# Fitting a minibinder to a DUF3820 family protein

The surface covered by our binder belongs to a DUF3820 family protein from Gammaproteobacteria. Its helices display nonpolar leucine, isoleucine, valine and methionine side chains, with polar and charged residues and the N-terminal loop nearby.

Target sequence: MAAPADPQLLLTLARPMLYGKYRGRRIIDLPEPYLVWLARSGFAAGALGQTLALAYEIKLNGLTPMVIPIINRMSE

Starting minibinder, 88 residues: SVSPRLRIFFVLAQALYPLGVKTRGKMKEKNEALEKAIAELGELIKAIRADPEKVNRELEENGEMDALQARVKSMQDVVMAAEEEAEQ

Computed backbone of the complex, before any changes:
């Protein structure tokens, strides 16, 4: 049973990617094909992996335009 | 289990609700659309918290997940427009 998502999880999407081709880019700004590739390879354990999985689901469902404005406001 | 879409809508609603409340406090005049959006966000959050698996199952069985997305987008647009007004 997965716990209901904490809205503070959205703030983690603004954090920089920690490794790989797009190191330093905000996780929500990772290209969808790259997130698909990571998903096939298996997301890392821990907080970074959870954030990547969330970004993957957001992008796969076409929800990025809804999420970005909210993240930008929460980051202020 | 709960679909990724519903989890995302729940997280978005939980982020939008306090933004809406904060925006309402900044406004010089009552914004009826904002009041309605805040109330609807609150009801949505309450329903999902009470039984997320039931809400998910009913949305999927009735083919209403896209309609819920549109509702959340509409409430988001209201909150964002009101925030922009408050900052002018």
């Amino acid at each position: 049973m997965a716990a209901p998502a904490d809205p503070q999880l959205l703030l983690t999407l603004a954090r920089p990617m920690l490794y790989g081709k797009y190191r330093g880019r905000r996780i929500i700004d990772l290209p969808e094909p790259y997130l698909v590739w990571l998903a096939r390879s298996g997301f890392a354990a821990g907080a970074l992996g959870q954030t990547l999985a969330l970004a993957y689901e957001i992008k796969l469902n076409g929800l990025t335009p809804m999420v970005i404005p909210i993240i930008n406001r929460m980051s202020e | 289990s709960v679909s990724p879409r519903l989890r995302i809508f729940f997280v978005l609603a939980q982020a939008l609700y306090p933004l809406g409340v904060k925006t309402r406090g900044k406004m010089k005049e009552k914004n009826e659309a904002l009041e309605k959006a805040i109330a609807e966000l609150g009801e949505l959050i309450k329903a999902i918290r009470a039984d997320p698996e039931k809400v998910n199952r009913e949305l999927e069985e009735n083919g209403e997940m896209d309609a819920l997305q549109a509702r959340v987008k509409s409430m988001q647009d209201v909150v964002m427009a009101a925030e922009e007004e408050a900052e002018q």

The binder meets this surface with helices 1 and 4. Every structure and outcome here is a computed prediction, not a laboratory measurement. Each design is made from, and compared with, the best so far, which we call the working design.

## L12Y

Is predicted binding preserved, improved or reduced following L12Y? Greatly reduced. Binder Leu12, in helix 1, rests against target Met66, Val67 and Ile70. Tyrosine keeps these neighbours and adds a hydrogen bond to the Met66 backbone, but binder Leu19 loses target Arg73. The larger ring may disturb how the helix sits.

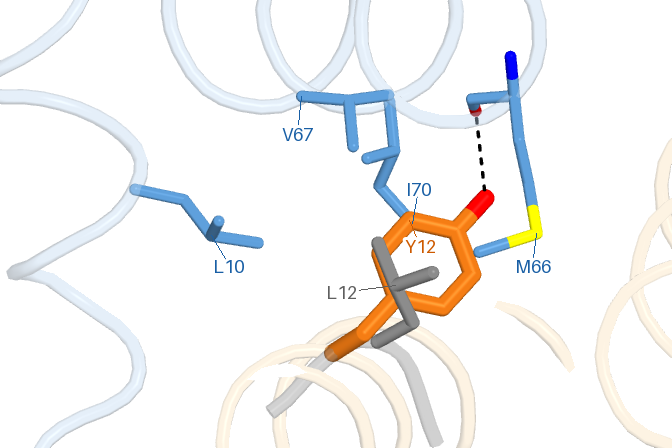
L12Y, with the old side chain gray, the new one orange, and target Leu10, Met66, Val67 and Ile70 blue. These views use one predicted model apiece and draw its polar contacts as dashes; the text counts only contacts that most of the models share.

## R5K/L12A/Q14N

Does R5K/L12A/Q14N weaken or strengthen the modelled association? It does neither. Along helix 1, Lys5 still meets target Asn61, Ala12 only grazes the nonpolar patch, and Asn14 touches target Ala5 without glutamine's hydrogen bond. In this combination, at least, a small residue at position 12 is tolerated.

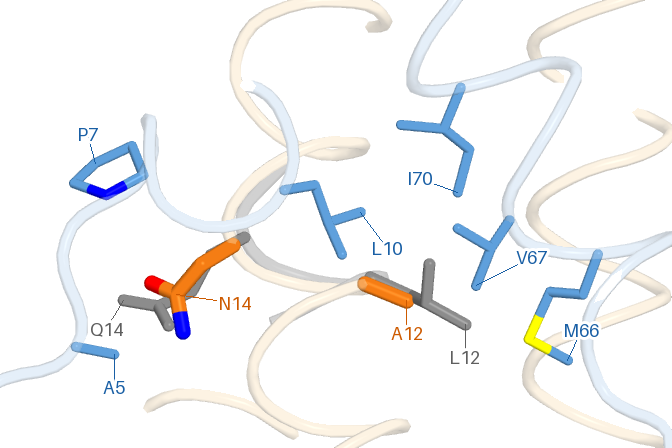
L12A and Q14N beside target Ala5, Pro7, Leu10, Met66, Val67 and Ile70.

## Q14M

What is the net effect of Q14M on predicted binding? Essentially none. Methionine keeps binder Gln14's contact with target Pro7 but gives up its hydrogen bond to the target's Ala5 backbone, suggesting that this bond contributes little.

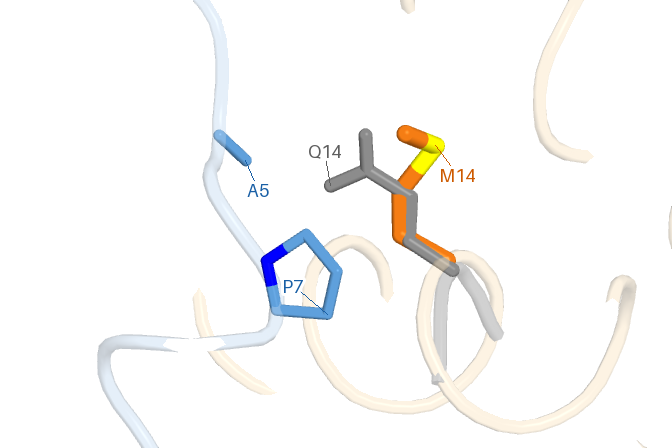
Q14M beside target Ala5 and Pro7.

## R7A

Does R7A preserve, improve or reduce expected binding? It improves it. Neither arginine nor alanine at this helix 1 position touches the target consistently, so contacts do not explain the gain, although alanine's preference for helices might contribute. R7A enters the working design.

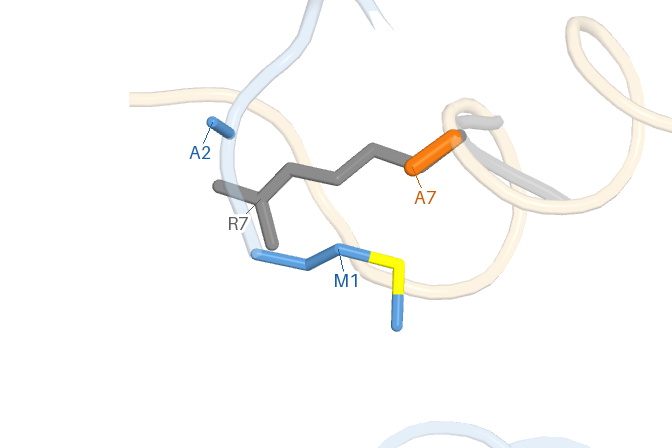
R7A with target Met1 and Ala2.

## K73A

Is the predicted association weaker or stronger with K73A? Neither. Binder Lys73, in helix 4, lies against target Met66, and so does alanine. Lysine's length and charge appear dispensable, but with no gain, Lys73 stays.

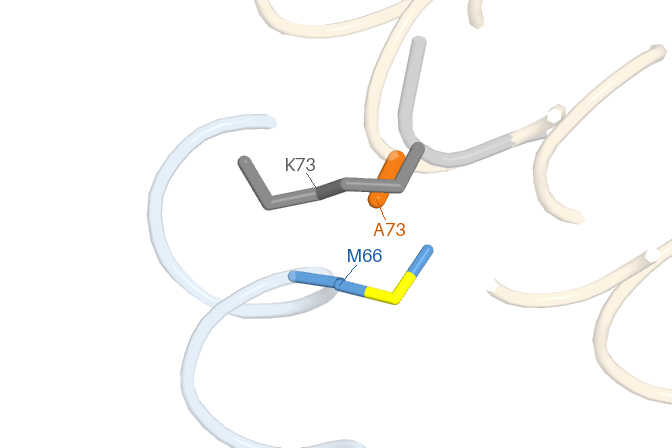
K73A beside target Met66.

## R5Q/P52Y

What does R5Q/P52Y do to computed binding overall? It causes a large loss. Beforehand, binder Arg5 touches target Asn61, while binder Pro52, in helix 3, has no regular partner. The variant cannot be placed reliably on the target, so we have no new contacts to read and cannot blame either substitution alone.

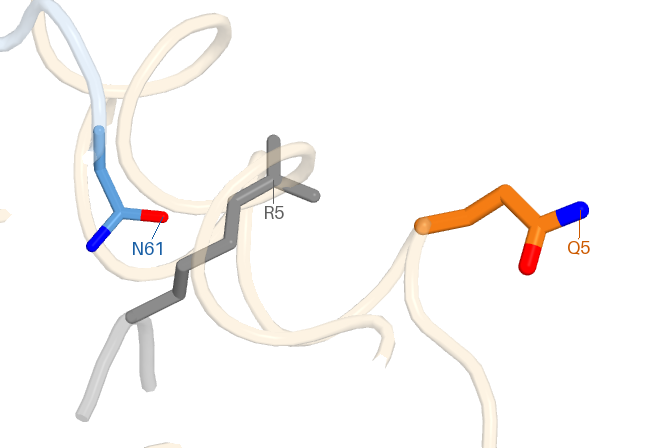
R5Q near target Asn61, with the variant laid onto the earlier design's pose.

## L12K

Is predicted binding preserved, improved or reduced after L12K? Sharply reduced. In the working design, Leu12 sits among target Leu10, Met66, Val67 and Ile70. With lysine, no dependable bound arrangement emerges. A likely reason is the cost of burying a charge among nonpolar side chains.

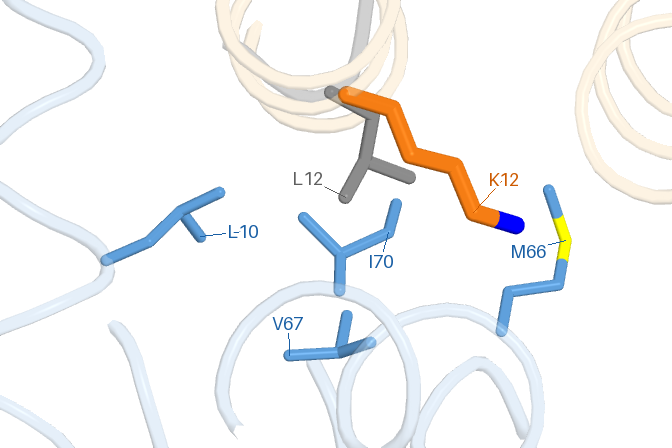
L12K superimposed on the earlier design's pose, with target Leu10, Met66, Val67 and Ile70.

## L12F/L19Y/Q76W

Does L12F/L19Y/Q76W weaken or strengthen the modelled association? It weakens it greatly. In helix 1, Phe12 adds target Leu63 to leucine's partners, and Tyr19 keeps target Arg73. In helix 4, Trp76 meets target Pro69 and Ile70 but loses glutamine's hydrogen bond to the target's Met66 backbone. Crowding or the missing bond could be responsible; this design cannot separate them.

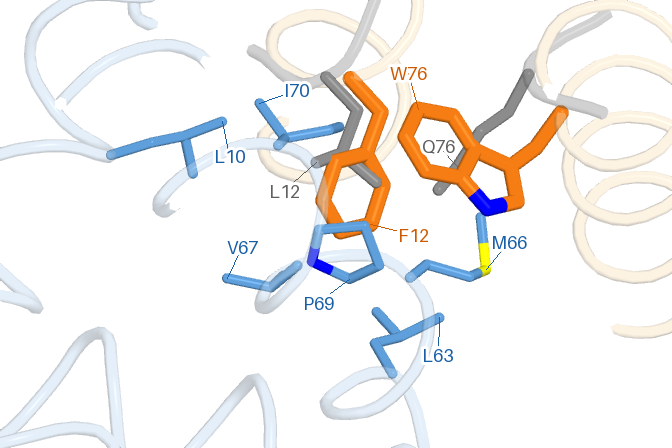
L12F and Q76W with target Leu10, Leu63, Met66, Val67, Pro69 and Ile70.

## R5N/E83D

What net change in predicted binding follows R5N/E83D? None to speak of. Binder Asn5 still touches target Asn61. In helix 4, the shorter Asp83 keeps the salt bridge to target Arg73, and binder Glu87 joins in. Retaining these pairings may explain the tolerance.

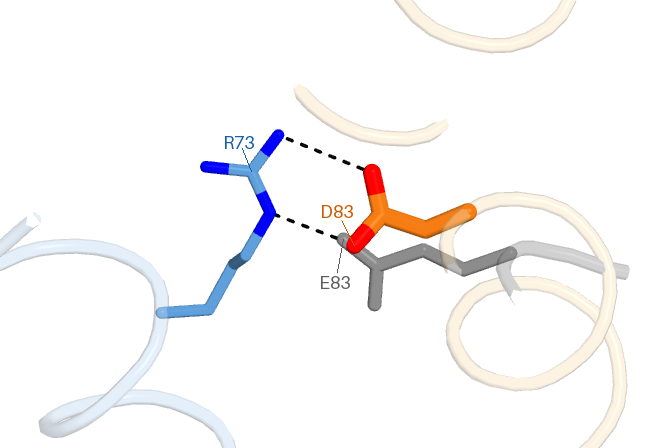
E83D beside target Arg73.

## F9L/E83M

Is expected binding preserved, improved or reduced by F9L/E83M? Improved. In helix 1, Phe9's contact with target Leu63 becomes a light touch by leucine on target Leu63 and Met66. Binder Met83 lies against target Arg73, whose salt bridge passes to binder Glu87, though that acid also nears the like-charged target Glu76.

Methionine may suit arginine's hydrocarbon stem while another residue pairs with its charge, but neither substitution is tested alone. Both join R7A in the working design.

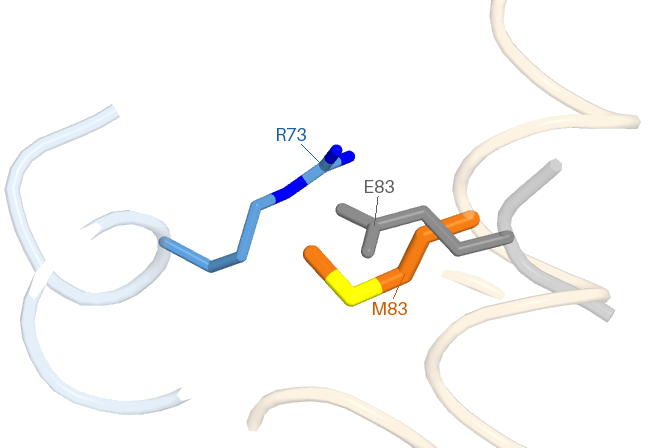
E83M beside target Arg73.

## L12W/Q69I

Does L12W/Q69I loosen or tighten the predicted association? It loosens it severely. Binder Trp12 keeps target Met66 and Ile70 but loses Leu10 and Val67. In helix 4, Ile69 only skims glutamine's partners, target Leu63 and Met66, while binder Val72 and Gln76 lose their packing against that methionine. Tryptophan's bulk may wedge the surfaces apart, though Q69I could contribute.

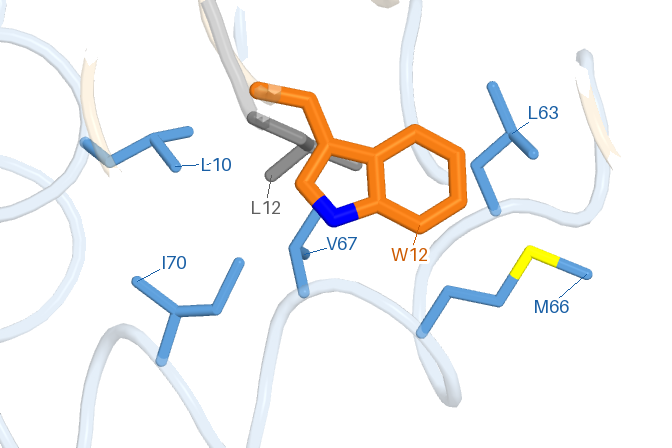
L12W with target Leu10, Leu63, Met66, Val67 and Ile70.

## V11L/L59A/E87D

What is the net effect of V11L/L59A/E87D on computed binding? A gain. In helix 1, Val11 touches target Pro7 and Leu10, whereas the longer leucine reaches target Pro4, Leu9, Leu10 and Leu54. Binder Ala59, in helix 3, has no lasting target contact, like the leucine it replaces. Binder Asp87 keeps the bridge to target Arg73 without the close approach to target Glu76.

Elsewhere, binder Val2 forms a backbone hydrogen bond with target Met1, and binder Phe10 meets target Ala3 and Pro4, while binder Gln14 loses its bond to target Ala5. Fuller packing and less repulsion are both plausible causes. All three substitutions are carried forward.

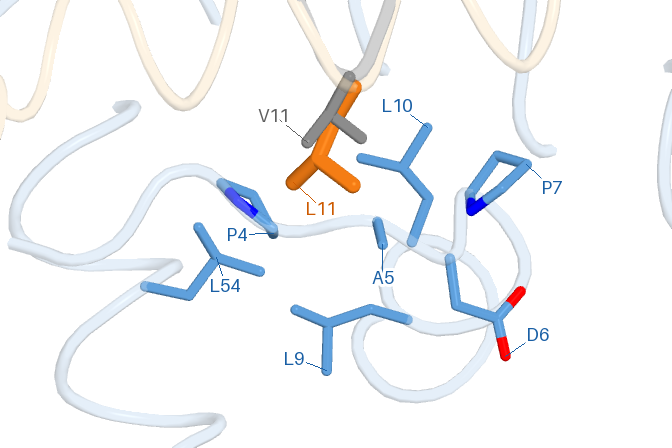
V11L with target Pro4, Ala5, Asp6, Pro7, Leu9, Leu10 and Leu54.

## K73R/D87S

Is modelled binding preserved, improved or reduced following K73R/D87S? Preserved. The binder's new Arg73 touches target Met66 as lysine does. Binder Ser87 gives up the salt bridge to the target's own Arg73, so that bridge seems inessential here.

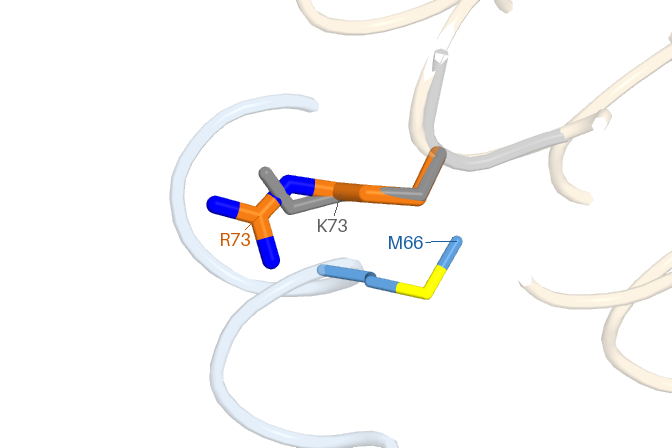
K73R beside target Met66.

## L9T/Q76Y/M83R

Does L9T/Q76Y/M83R weaken or strengthen the predicted association? It weakens it. Binder Thr9 loses leucine's light contacts, and binder Tyr76 stays against target Met66 and Ile70 without glutamine's hydrogen bond. Binder Arg83 puts a positive charge beside target Arg73. Repulsion and lost contacts may together outweigh new hydrogen bonds from binder Arg5 and Gln69 to target Asn61.

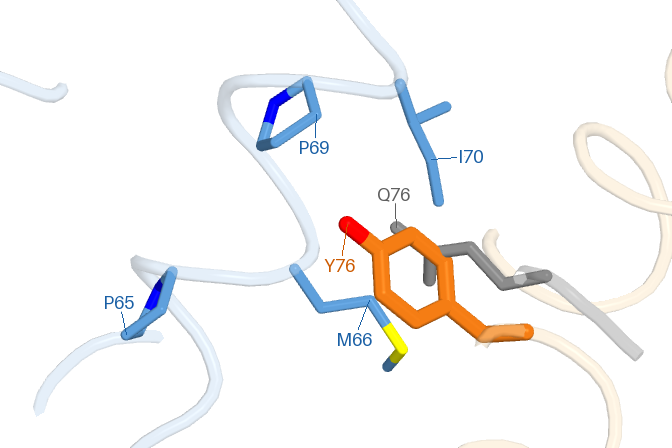
Q76Y with target Pro65, Met66, Pro69 and Ile70.

## E35D

What is the net result of E35D for expected binding? No real change. This helix 2 position keeps its negative charge, and neither side chain makes sustained contact with the target.

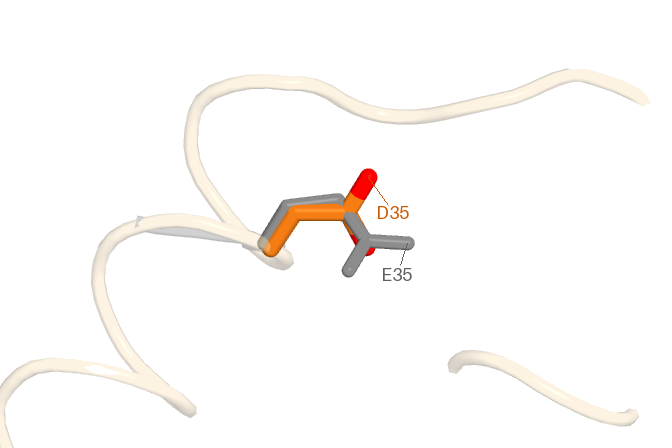
E35D, with no target residue close enough to draw.

## L11F/K73L/D87H

Does L11F/K73L/D87H preserve, improve or reduce predicted binding? It reduces it. Binder Phe11 trades target Pro4 and Leu54 for Ala5 and Asp6, and binder Val2 and Pro4 lose their contacts with the target's N-terminal loop. Binder Leu73 keeps target Met66, while binder His87 loses the salt bridge. Since positions 73 and 87 tolerate other substitutions, the ring at 11 is the likeliest cause, though unproven.

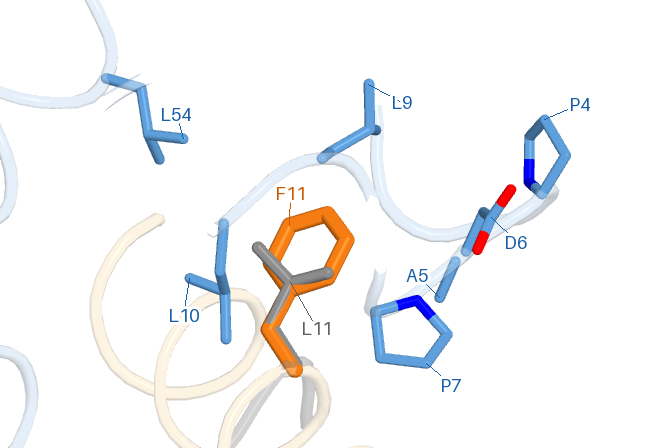
L11F with target Pro4, Ala5, Asp6, Pro7, Leu9, Leu10 and Leu54.

## V2E/L9H/L12H

Is the modelled association weaker or stronger with V2E/L9H/L12H? Much weaker. Glu2, in the binder's opening loop, loses valine's hold on target Met1 and Ala3. Binder His9 touches target Leu63, while binder His12 keeps target Met66, Val67 and Ile70 but loses Leu10. A polar ring in the nonpolar patch and a released loop could both matter.

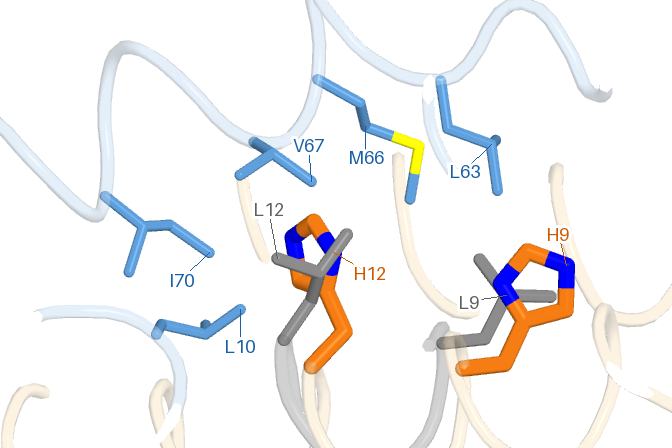
L12H and L9H with target Leu10, Leu63, Met66, Val67 and Ile70.

## What this target wants from a binder

The best design carries R7A/F9L/V11L/L59A/E83M/E87D. Its predicted binding is far better than the starting design's, and its interface is modelled with confidence.

Final sequence: SVSPRLAILFLLAQALYPLGVKTRGKMKEKNEALEKAIAELGELIKAIRADPEKVNREAEENGEMDALQARVKSMQDVVMAAMEEADQ

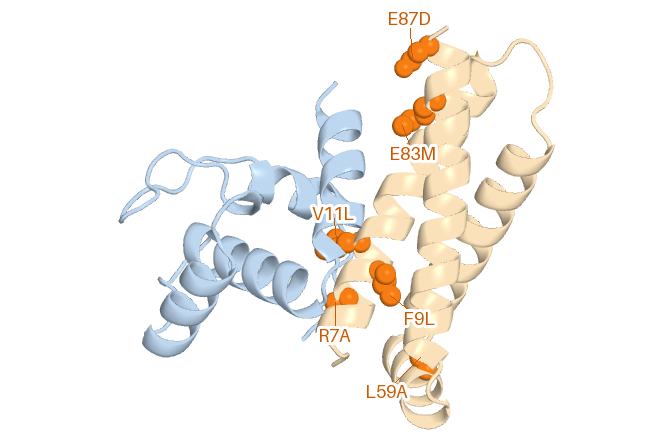
The final complex, with the target pale blue, the binder pale orange and side chains that differ from the start as orange spheres.

The predictions favor medium-sized aliphatic side chains at the heart of helix 1. Binder Leu12 fits against target Leu10, Met66, Val67 and Ile70, binder Leu11 reaches target Leu54, and the untested binder Ile8 covers target Ile58 and Leu63. Alanine is preferred to arginine at position 7, and the best design engages the target's N-terminal loop through binder Val2 and Phe10.

On helix 4, the favored designs keep Gln76, which hydrogen-bonds to the target's Met66 backbone. The best meets target Arg73 with binder Met83 and the acidic Glu84 and Asp87, although the last appears replaceable. Binder positions 14 and 73 accept varied side chains.

Above all, the predictions argue against lysine or an aromatic ring at binder position 12. With less certainty, because the evidence comes only from combined substitutions, they also disfavor rings at 11 and 76 and a positive charge at 83.